Edits to a nanobody against a LysR family regulator

The starting design is a 115-residue nanobody with no reliably predicted position on its target, a LysR family transcriptional regulator from Pseudomonadota. Every structure and binding outcome here is computed, not measured.

Target sequence: MTDSKTLRVRVMQGETIAFGPGKADLLQAIAQTGSISGAAREMEMSYRRAWLLVEEMNRCFASPLVATATGGARGGGAAVTELGQEVLARYRRMQKKAAASIAADLRHLQGLMSAVQPEGEDDHA

Starting nanobody: QLQLVESGGGLVQAGGSMRLSCAASRNVRFFDTGWHRQAPGKQRELVAKIHNDSTSIADSVKGRFTISRDNTKNTVYLQMNSLKVEDTAVYYCAAFGKFSGNEYWGQGTQVTVSS

Numbering runs sequentially along each chain, not by an antibody scheme. Residues belong to the nanobody unless marked as the target's, and CDR1 to CDR3 are its binding loops. Each trial edits the working design, the best so far, and edits are carried forward only where stated.

Trial 1. True or false: isoleucine in place of Phe99 and phenylalanine in place of Tyr104, both in CDR3, strengthen predicted binding.

Result: False; predicted binding gets weaker. Neither design can be placed reliably, so contacts offer no explanation.

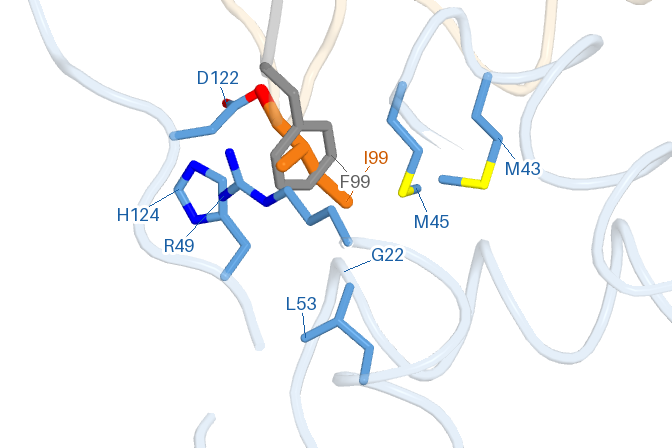
Isoleucine (orange) in place of Phe99 (gray), with target residues in blue, including Met43, Met45 and Arg49. Only one of the repeated predictions is pictured each time, with dashes for its possible hydrogen bonds; the discussion ignores those that don't recur across predictions.

Trial 2. With proline in place of Phe30 in CDR1, where does the variant land relative to the working design?

Result: Below it in predicted binding. Its position remains uncertain. Losing an aromatic ring or restricting the backbone could be responsible.

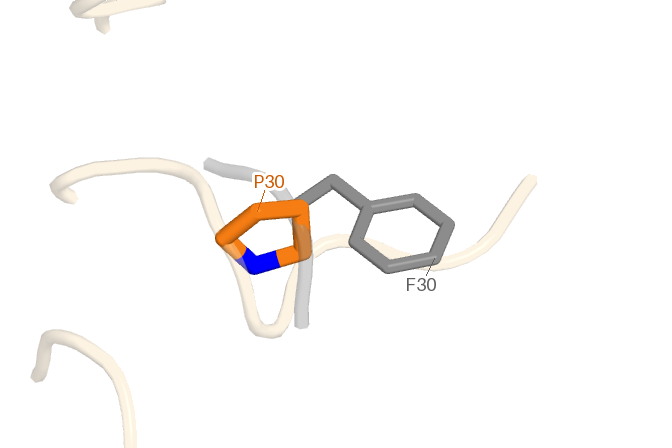
Proline in place of Phe30, with the old binder laid onto the new pose and no target residue near enough to draw.

Trial 3. Does arginine in place of both Ser54 in CDR2 and Tyr104 outperform the working design?

Result: No, it is predicted to underperform. There is still no dependable interface to interpret.

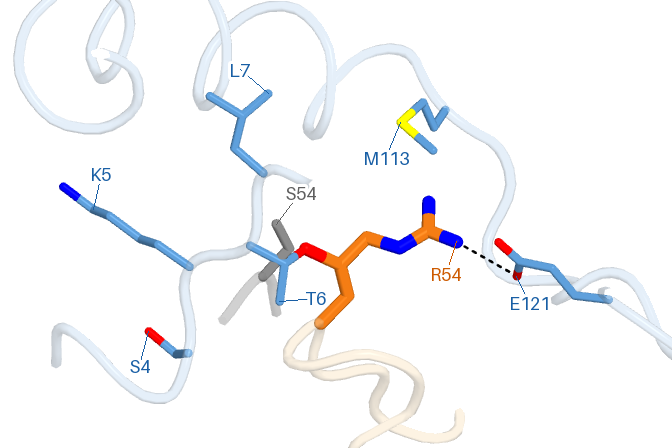
Arginine in place of Ser54, with target Ser4, Lys5, Thr6 and Glu121.

Trial 4. Up, down or flat: how do tryptophan in place of Phe99 and histidine in place of Tyr104 affect predicted binding?

Result: Up, by a large margin, and both edits are kept. The nanobody now has a defined position. Trp99 rests against target Met43, Met45, Arg49 and His124, while His104 hydrogen-bonds to target Glu44. A broad indole ring plausibly suits the flexible, nonpolar methionines, though this trial cannot divide the credit.

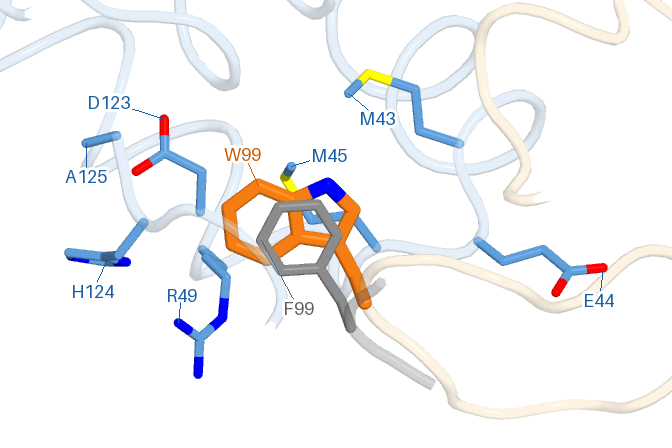
Tryptophan in place of Phe99, with target Met43, Met45, Arg49 and His124.

Trial 5. In CDR2, Asn52 grazes target Pro21 and Asp25, and Ser54 lies against target Thr6. True or false: leucine in place of Asn52 and aspartate in place of Ser54 strengthen predicted binding.

Result: True, predicted binding improves, and both are kept. Leu52 packs against target Gln28, while Asp54 has no lasting contact. The nanobody shifts: His51 hydrogen-bonds to target Asp25, and Trp99 reaches target Pro21 and Asp25. Asn27 loses its bond to target Gln32 and Phe30 leaves target Glu42, but Arg29 escapes the like charge of target Arg92. The gain may reflect this whole rearrangement.

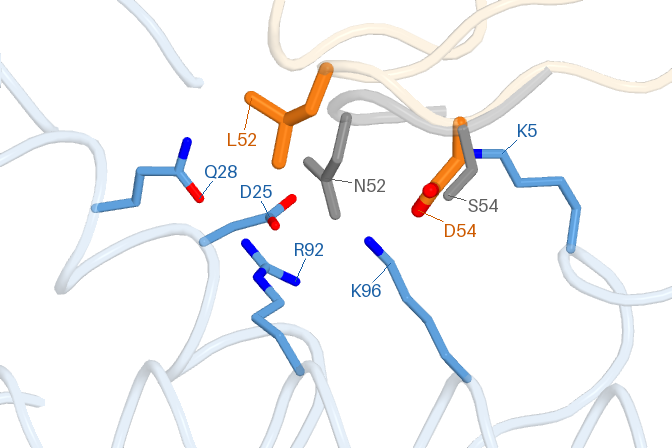
Leucine and aspartate in place of Asn52 and Ser54, with the old binder laid onto the new pose near target Lys5, Asp25 and Gln28.

Trial 6. Ala58 in CDR2 brushes target Met1. Where does arginine in place of Ala58 land relative to the working design?

Result: On par in predicted binding. Arg58 lies against target Met1, and Trp99 trades target Asp25 for target His124. Contact with a probably mobile chain end may be worth little.

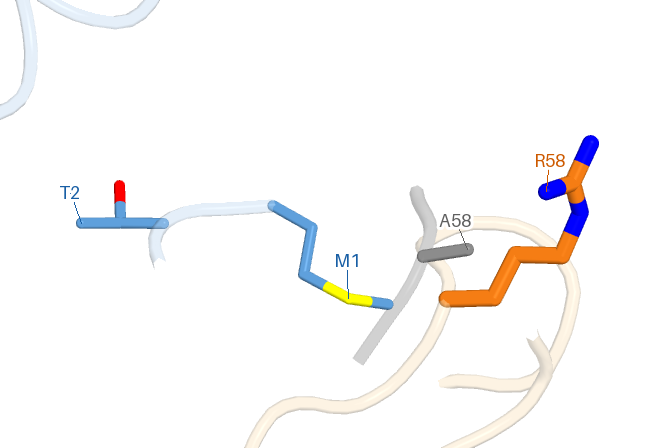
Arginine in place of Ala58, with target Met1 and Thr2.

Trial 7. Arg29 in CDR1 packs against and hydrogen-bonds to target Gln32 and forms a salt bridge with target Glu42. Ile57 in CDR2 grazes target Met1. Does leucine in place of Arg29, with tyrosine in place of Ile57, outperform the working design?

Result: No, they are predicted to perform alike. Leu29 only skims target Gln32, as Tyr57 does target Met1. Arginine's polar contacts appear dispensable.

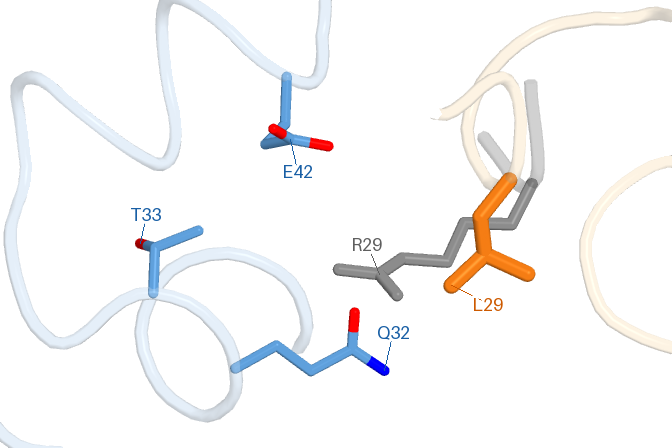
Leucine in place of Arg29, with target Gln32, Thr33 and Glu42.

Trial 8. Arg29 holds target Gln32 and Glu42, and Phe31 leans on target Glu44. Up, down or flat: how do serine in place of Arg29 and arginine in place of Phe31 affect predicted binding?

Result: Down. Ser29 has no steady partner, although Asn27 picks up target Glu42 and Phe30 target Gln32. Arg31 keeps the packing on target Glu44 and adds a salt bridge. That charge pair apparently cannot repay the lost ring, the shorter residue 29, or both.

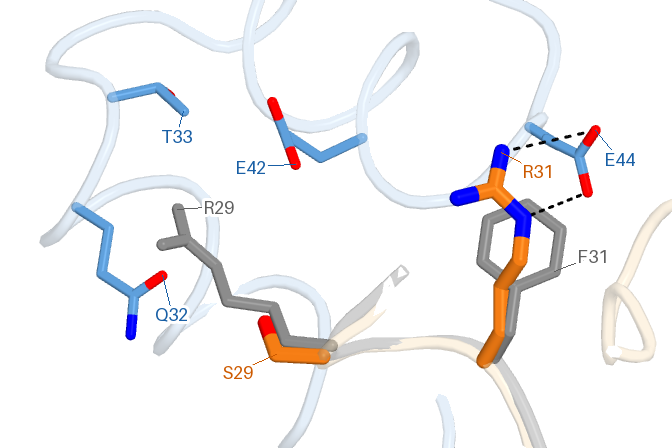
Serine and arginine in place of Arg29 and Phe31, with target Gln32, Glu42 and Glu44.

Trial 9. His104 hydrogen-bonds to target Glu44. True or false: alanine in place of His104 strengthens predicted binding.

Result: False; predicted binding weakens. Alanine cannot make that bond. New hydrogen bonds from Lys98 to target Ser4 and Trp99 to target Asp25 do not compensate, suggesting that histidine's contact matters.

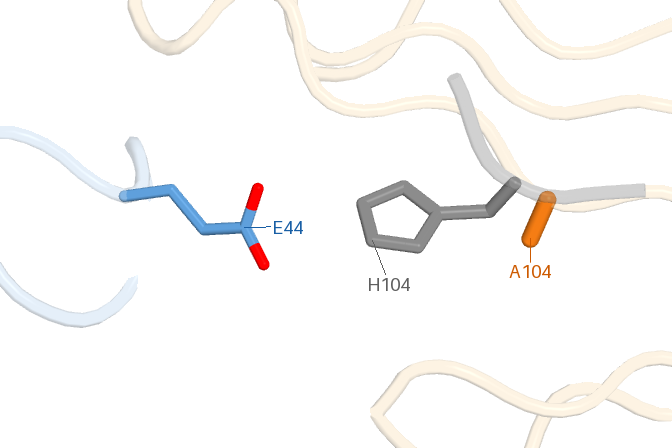
Alanine in place of His104, with target Glu44.

Trial 10. Leu52 sits against target Gln28, and Ser100 in CDR3 packs against and hydrogen-bonds to target Glu44. Where does glutamine in place of Leu52, with lysine in place of Ser100, land relative to the working design?

Result: Far below it in predicted binding, with no reliable placement. Lysine may be too long for serine's spot despite its complementary charge, or position 52 may miss leucine's nonpolar surface.

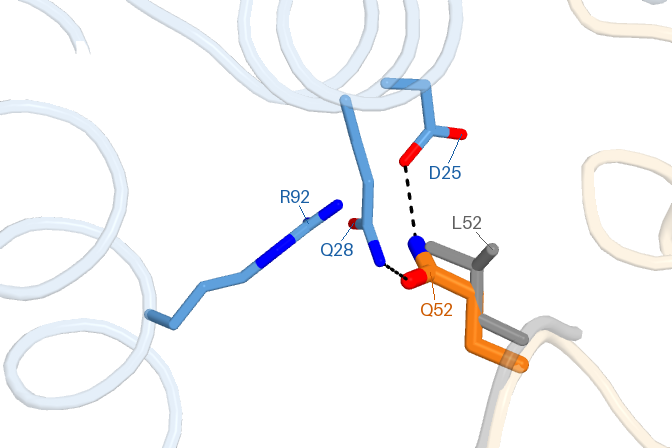
Glutamine in place of Leu52, with target Asp25, Gln28 and Arg92.

Trial 11. Arg29 still engages target Gln32 and Glu42. Does glutamine in place of Arg29 outperform the working design?

Result: Yes, it is predicted to outperform, and the edit is kept. Gln29 retains the hydrogen bond to target Gln32 without the salt bridge. Trp99 gains packing on target Arg49 and leaves target Pro21 and Asp25. A shorter, neutral side chain may supply the bond while giving up less freedom of movement.

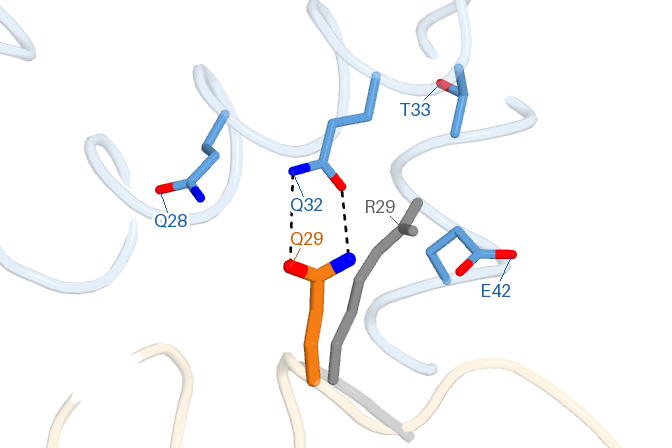
Glutamine in place of Arg29, with target Gln28, Gln32 and Glu42.

Trial 12. Gln29 bonds to target Gln32, and Lys98 in CDR3 just reaches target Asp123. Up, down or flat: how does arginine in place of both Gln29 and Lys98 affect predicted binding?

Result: Flat. Arg29 recovers its earlier contacts, and Arg98 forms a salt bridge with target Asp25 but approaches the positive target Arg8. Trp99 adds a backbone hydrogen bond with target His124, while Arg26 loses packing on target Glu42. Gains and costs may cancel.

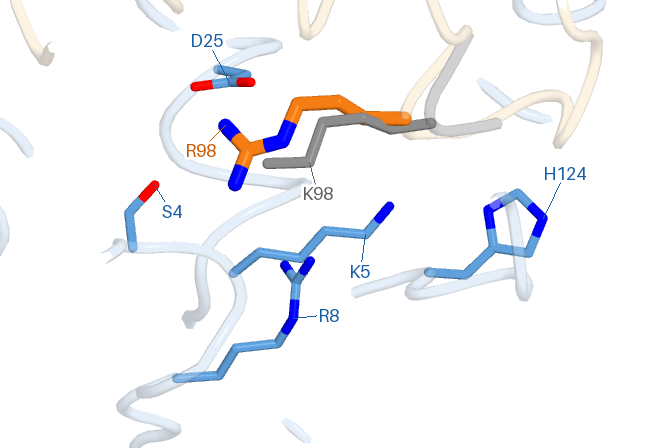
Arginine in place of Lys98, with target Arg8, Asp25 and His124.

Trial 13. Phe30 nestles among the target's helical residues Asp25, Gln28, Ala29 and Met43. True or false: isoleucine in place of Phe30 strengthens predicted binding.

Result: False; predicted binding gets far weaker, and the nanobody's position becomes uncertain. Being nonpolar seems insufficient here: a smaller, branched side chain probably cannot cover the same surface as the flat ring.

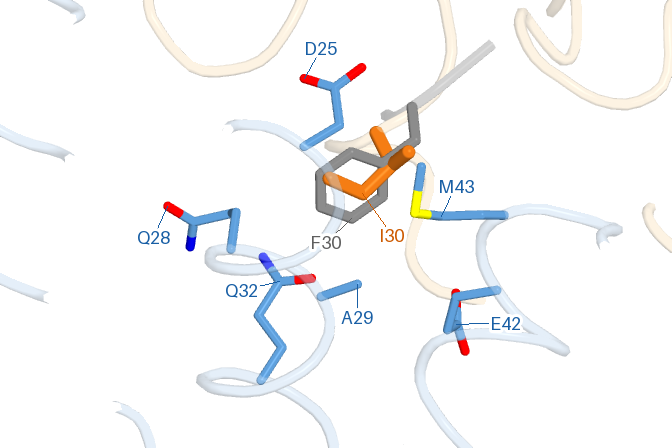
Isoleucine in place of Phe30, with target Asp25, Gln28, Ala29 and Met43.

Trial 14. Leu52 meets target Gln28, and Lys98 grazes target Asp123. Where does isoleucine in place of Leu52, with aspartate in place of Lys98, land relative to the working design?

Result: Far below it in predicted binding, without a trustworthy pose. Asp98 may be repelled by acidic target residues, or isoleucine's branching may fit poorly. The two effects cannot be separated.

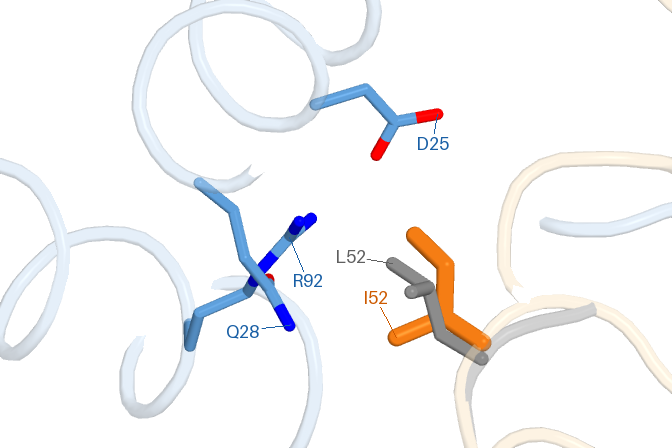
Isoleucine in place of Leu52, with the variant laid onto the earlier design's pose near target Asp25, Gln28 and Arg92.

Trial 15. His104 bonds to target Glu44. Does glutamine in place of His104 outperform the working design?

Result: No, it is predicted to underperform. Gln104 finds no stable contact, although glutamine can donate hydrogen bonds, and Trp99 exchanges target Arg49 for target Pro21 and Asp25. Histidine's rigid ring may present its donor better.

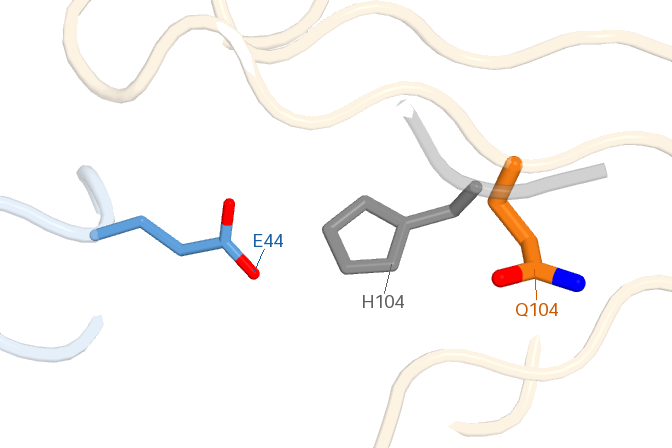
Glutamine in place of His104, with target Glu44.

Trial 16. Phe30 covers target Asp25, Gln28, Ala29 and Met43, and Lys98 brushes target Asp123. Up, down or flat: how do histidine in place of Phe30 and leucine in place of Lys98 affect predicted binding?

Result: Down, sharply. His30 packs against target Ala29, Glu42 and Met43 and hydrogen-bonds to target Gln32, but leaves target Asp25 and Gln28. Leu98 makes only glancing contacts, and Arg26 loses packing on target Glu42. A polar ring may suit this patch poorly, and losing lysine's charge may also cost.

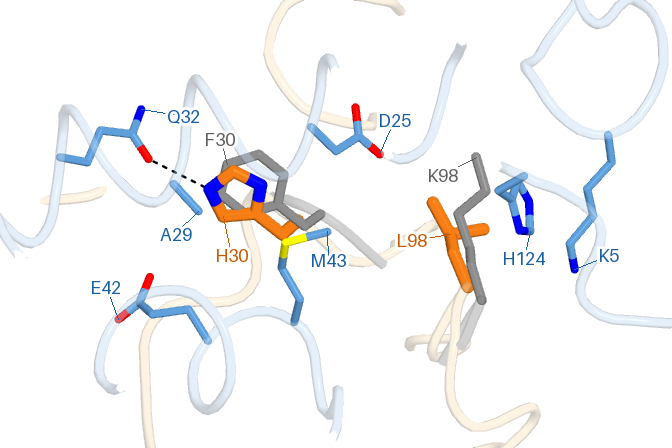
Histidine and leucine in place of Phe30 and Lys98, with target Asp25, Ala29, Gln32, Glu42 and Met43.

Trial 17. Gly97 in CDR3 lightly touches target Glu44. True or false: tyrosine in place of Gly97 strengthens predicted binding.

Result: False; predicted binding gets far weaker, and no clear pose remains. There may be no room for a ring, or the loop may need glycine's backbone flexibility.

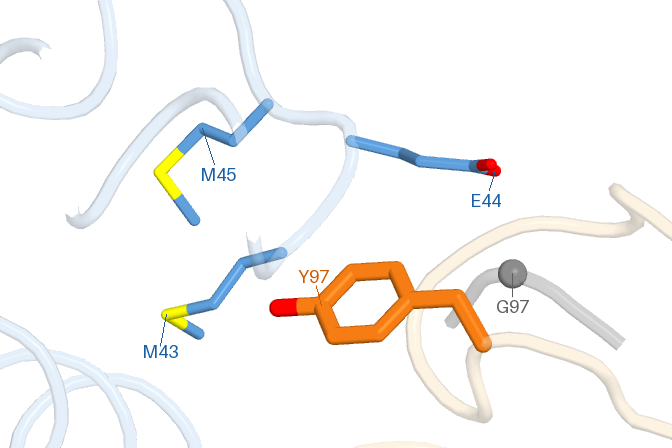
Tyrosine in place of Gly97, with target Met43, Glu44 and Met45.

Trial 18. Gln29 hydrogen-bonds to target Gln32, and Ile57 skims target Met1. Where does histidine in place of Gln29, with proline in place of Ile57, land relative to the working design?

Result: Far below it in predicted binding. His29 only grazes target Gln28 and Gln32, and Pro57 has no steady contact. Despite new contacts from Asn27, Phe30 and Lys49, Arg26 loses packing on target Glu42 and Leu52 leaves target Gln28. Proline may distort CDR2, compounding the lost hydrogen bond.

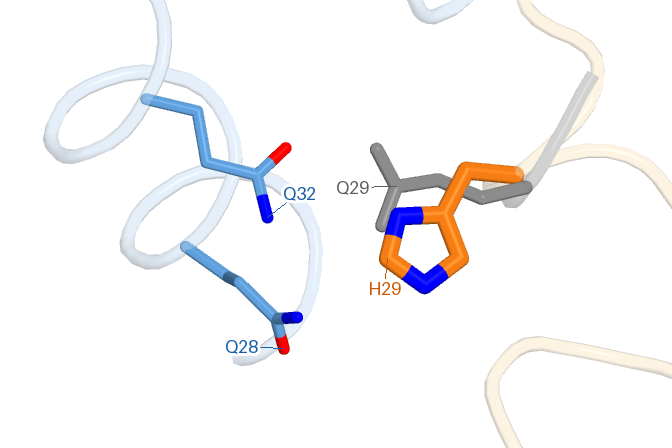
Histidine in place of Gln29, with target Gln28 and Gln32.

Trial 19. In CDR3, Ser100 packs against and bonds to target Glu44, which Asn102 scarcely reaches. Does threonine in place of Ser100, with serine in place of Asn102, outperform the working design?

Result: No, it is predicted to underperform. Thr100 keeps serine's contacts and Ser102 adds a hydrogen bond to target Glu44, so the contacts do not explain the decline.

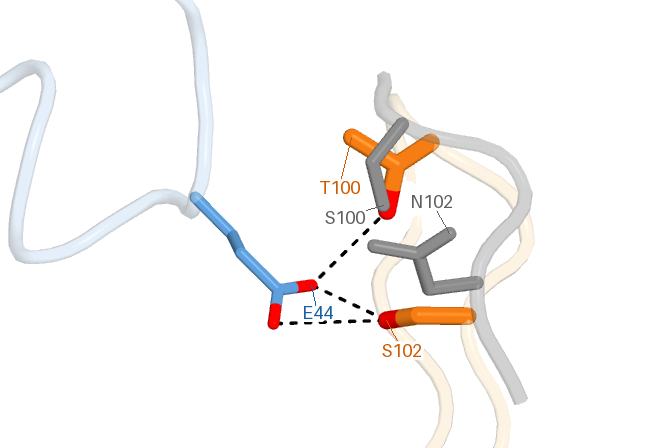
Threonine and serine in place of Ser100 and Asn102, with target Glu44.

The best design overall comes from trial 11 and carries Gln29, Leu52, Asp54, Trp99 and His104. It is predicted to bind far better than the start, with moderate confidence in its interface.

Final nanobody: QLQLVESGGGLVQAGGSMRLSCAASRNVQFFDTGWHRQAPGKQRELVAKIHLDDTSIADSVKGRFTISRDNTKNTVYLQMNSLKVEDTAVYYCAAFGKWSGNEHWGQGTQVTVSS

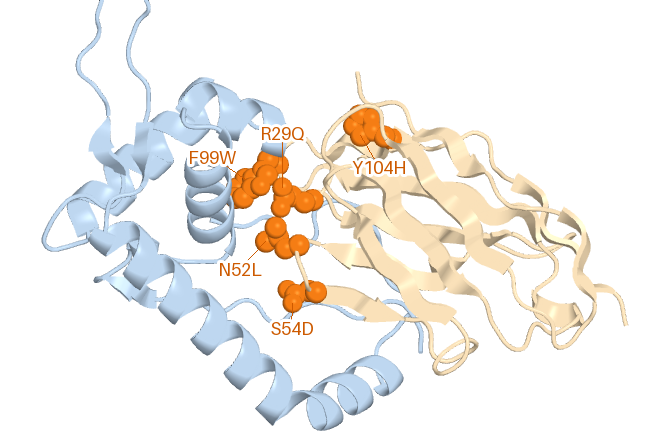
The final complex, with the target pale blue, the nanobody pale orange and side chains that differ from the start as orange spheres.

Against this target, the predictions favor two aromatic anchors: Phe30 on the target's helical patch of Asp25, Gln28, Ala29 and Met43, and Trp99 against target Gly22, Met43, Met45, Arg49 and His124. They favor surrounding the target's loop residue Glu44 with packing from Phe31 and hydrogen bonds from Ser100 and His104. Neutral Gln29 suits target Gln32, and Leu52, introduced together with Asp54, suits target Gln28. Hydrogen bonds from Arg26 to the target backbone at Arg41 and Glu42, His51 to target Asp25, and Asp59 to the backbone of target Met1 complete the modelled interface, though no trial edits those residues.

The predictions argue against replacing Phe30 or His104 and against bulk at Gly97. Changes to Leu52 or Ser100, loss of positive charge at 98 and proline at 57 also fare poorly, but only paired edits test them. Extra salt bridges bring no predicted gain in these trials, so the target appears to reward close fit and well-placed hydrogen bonds more than added charge pairs.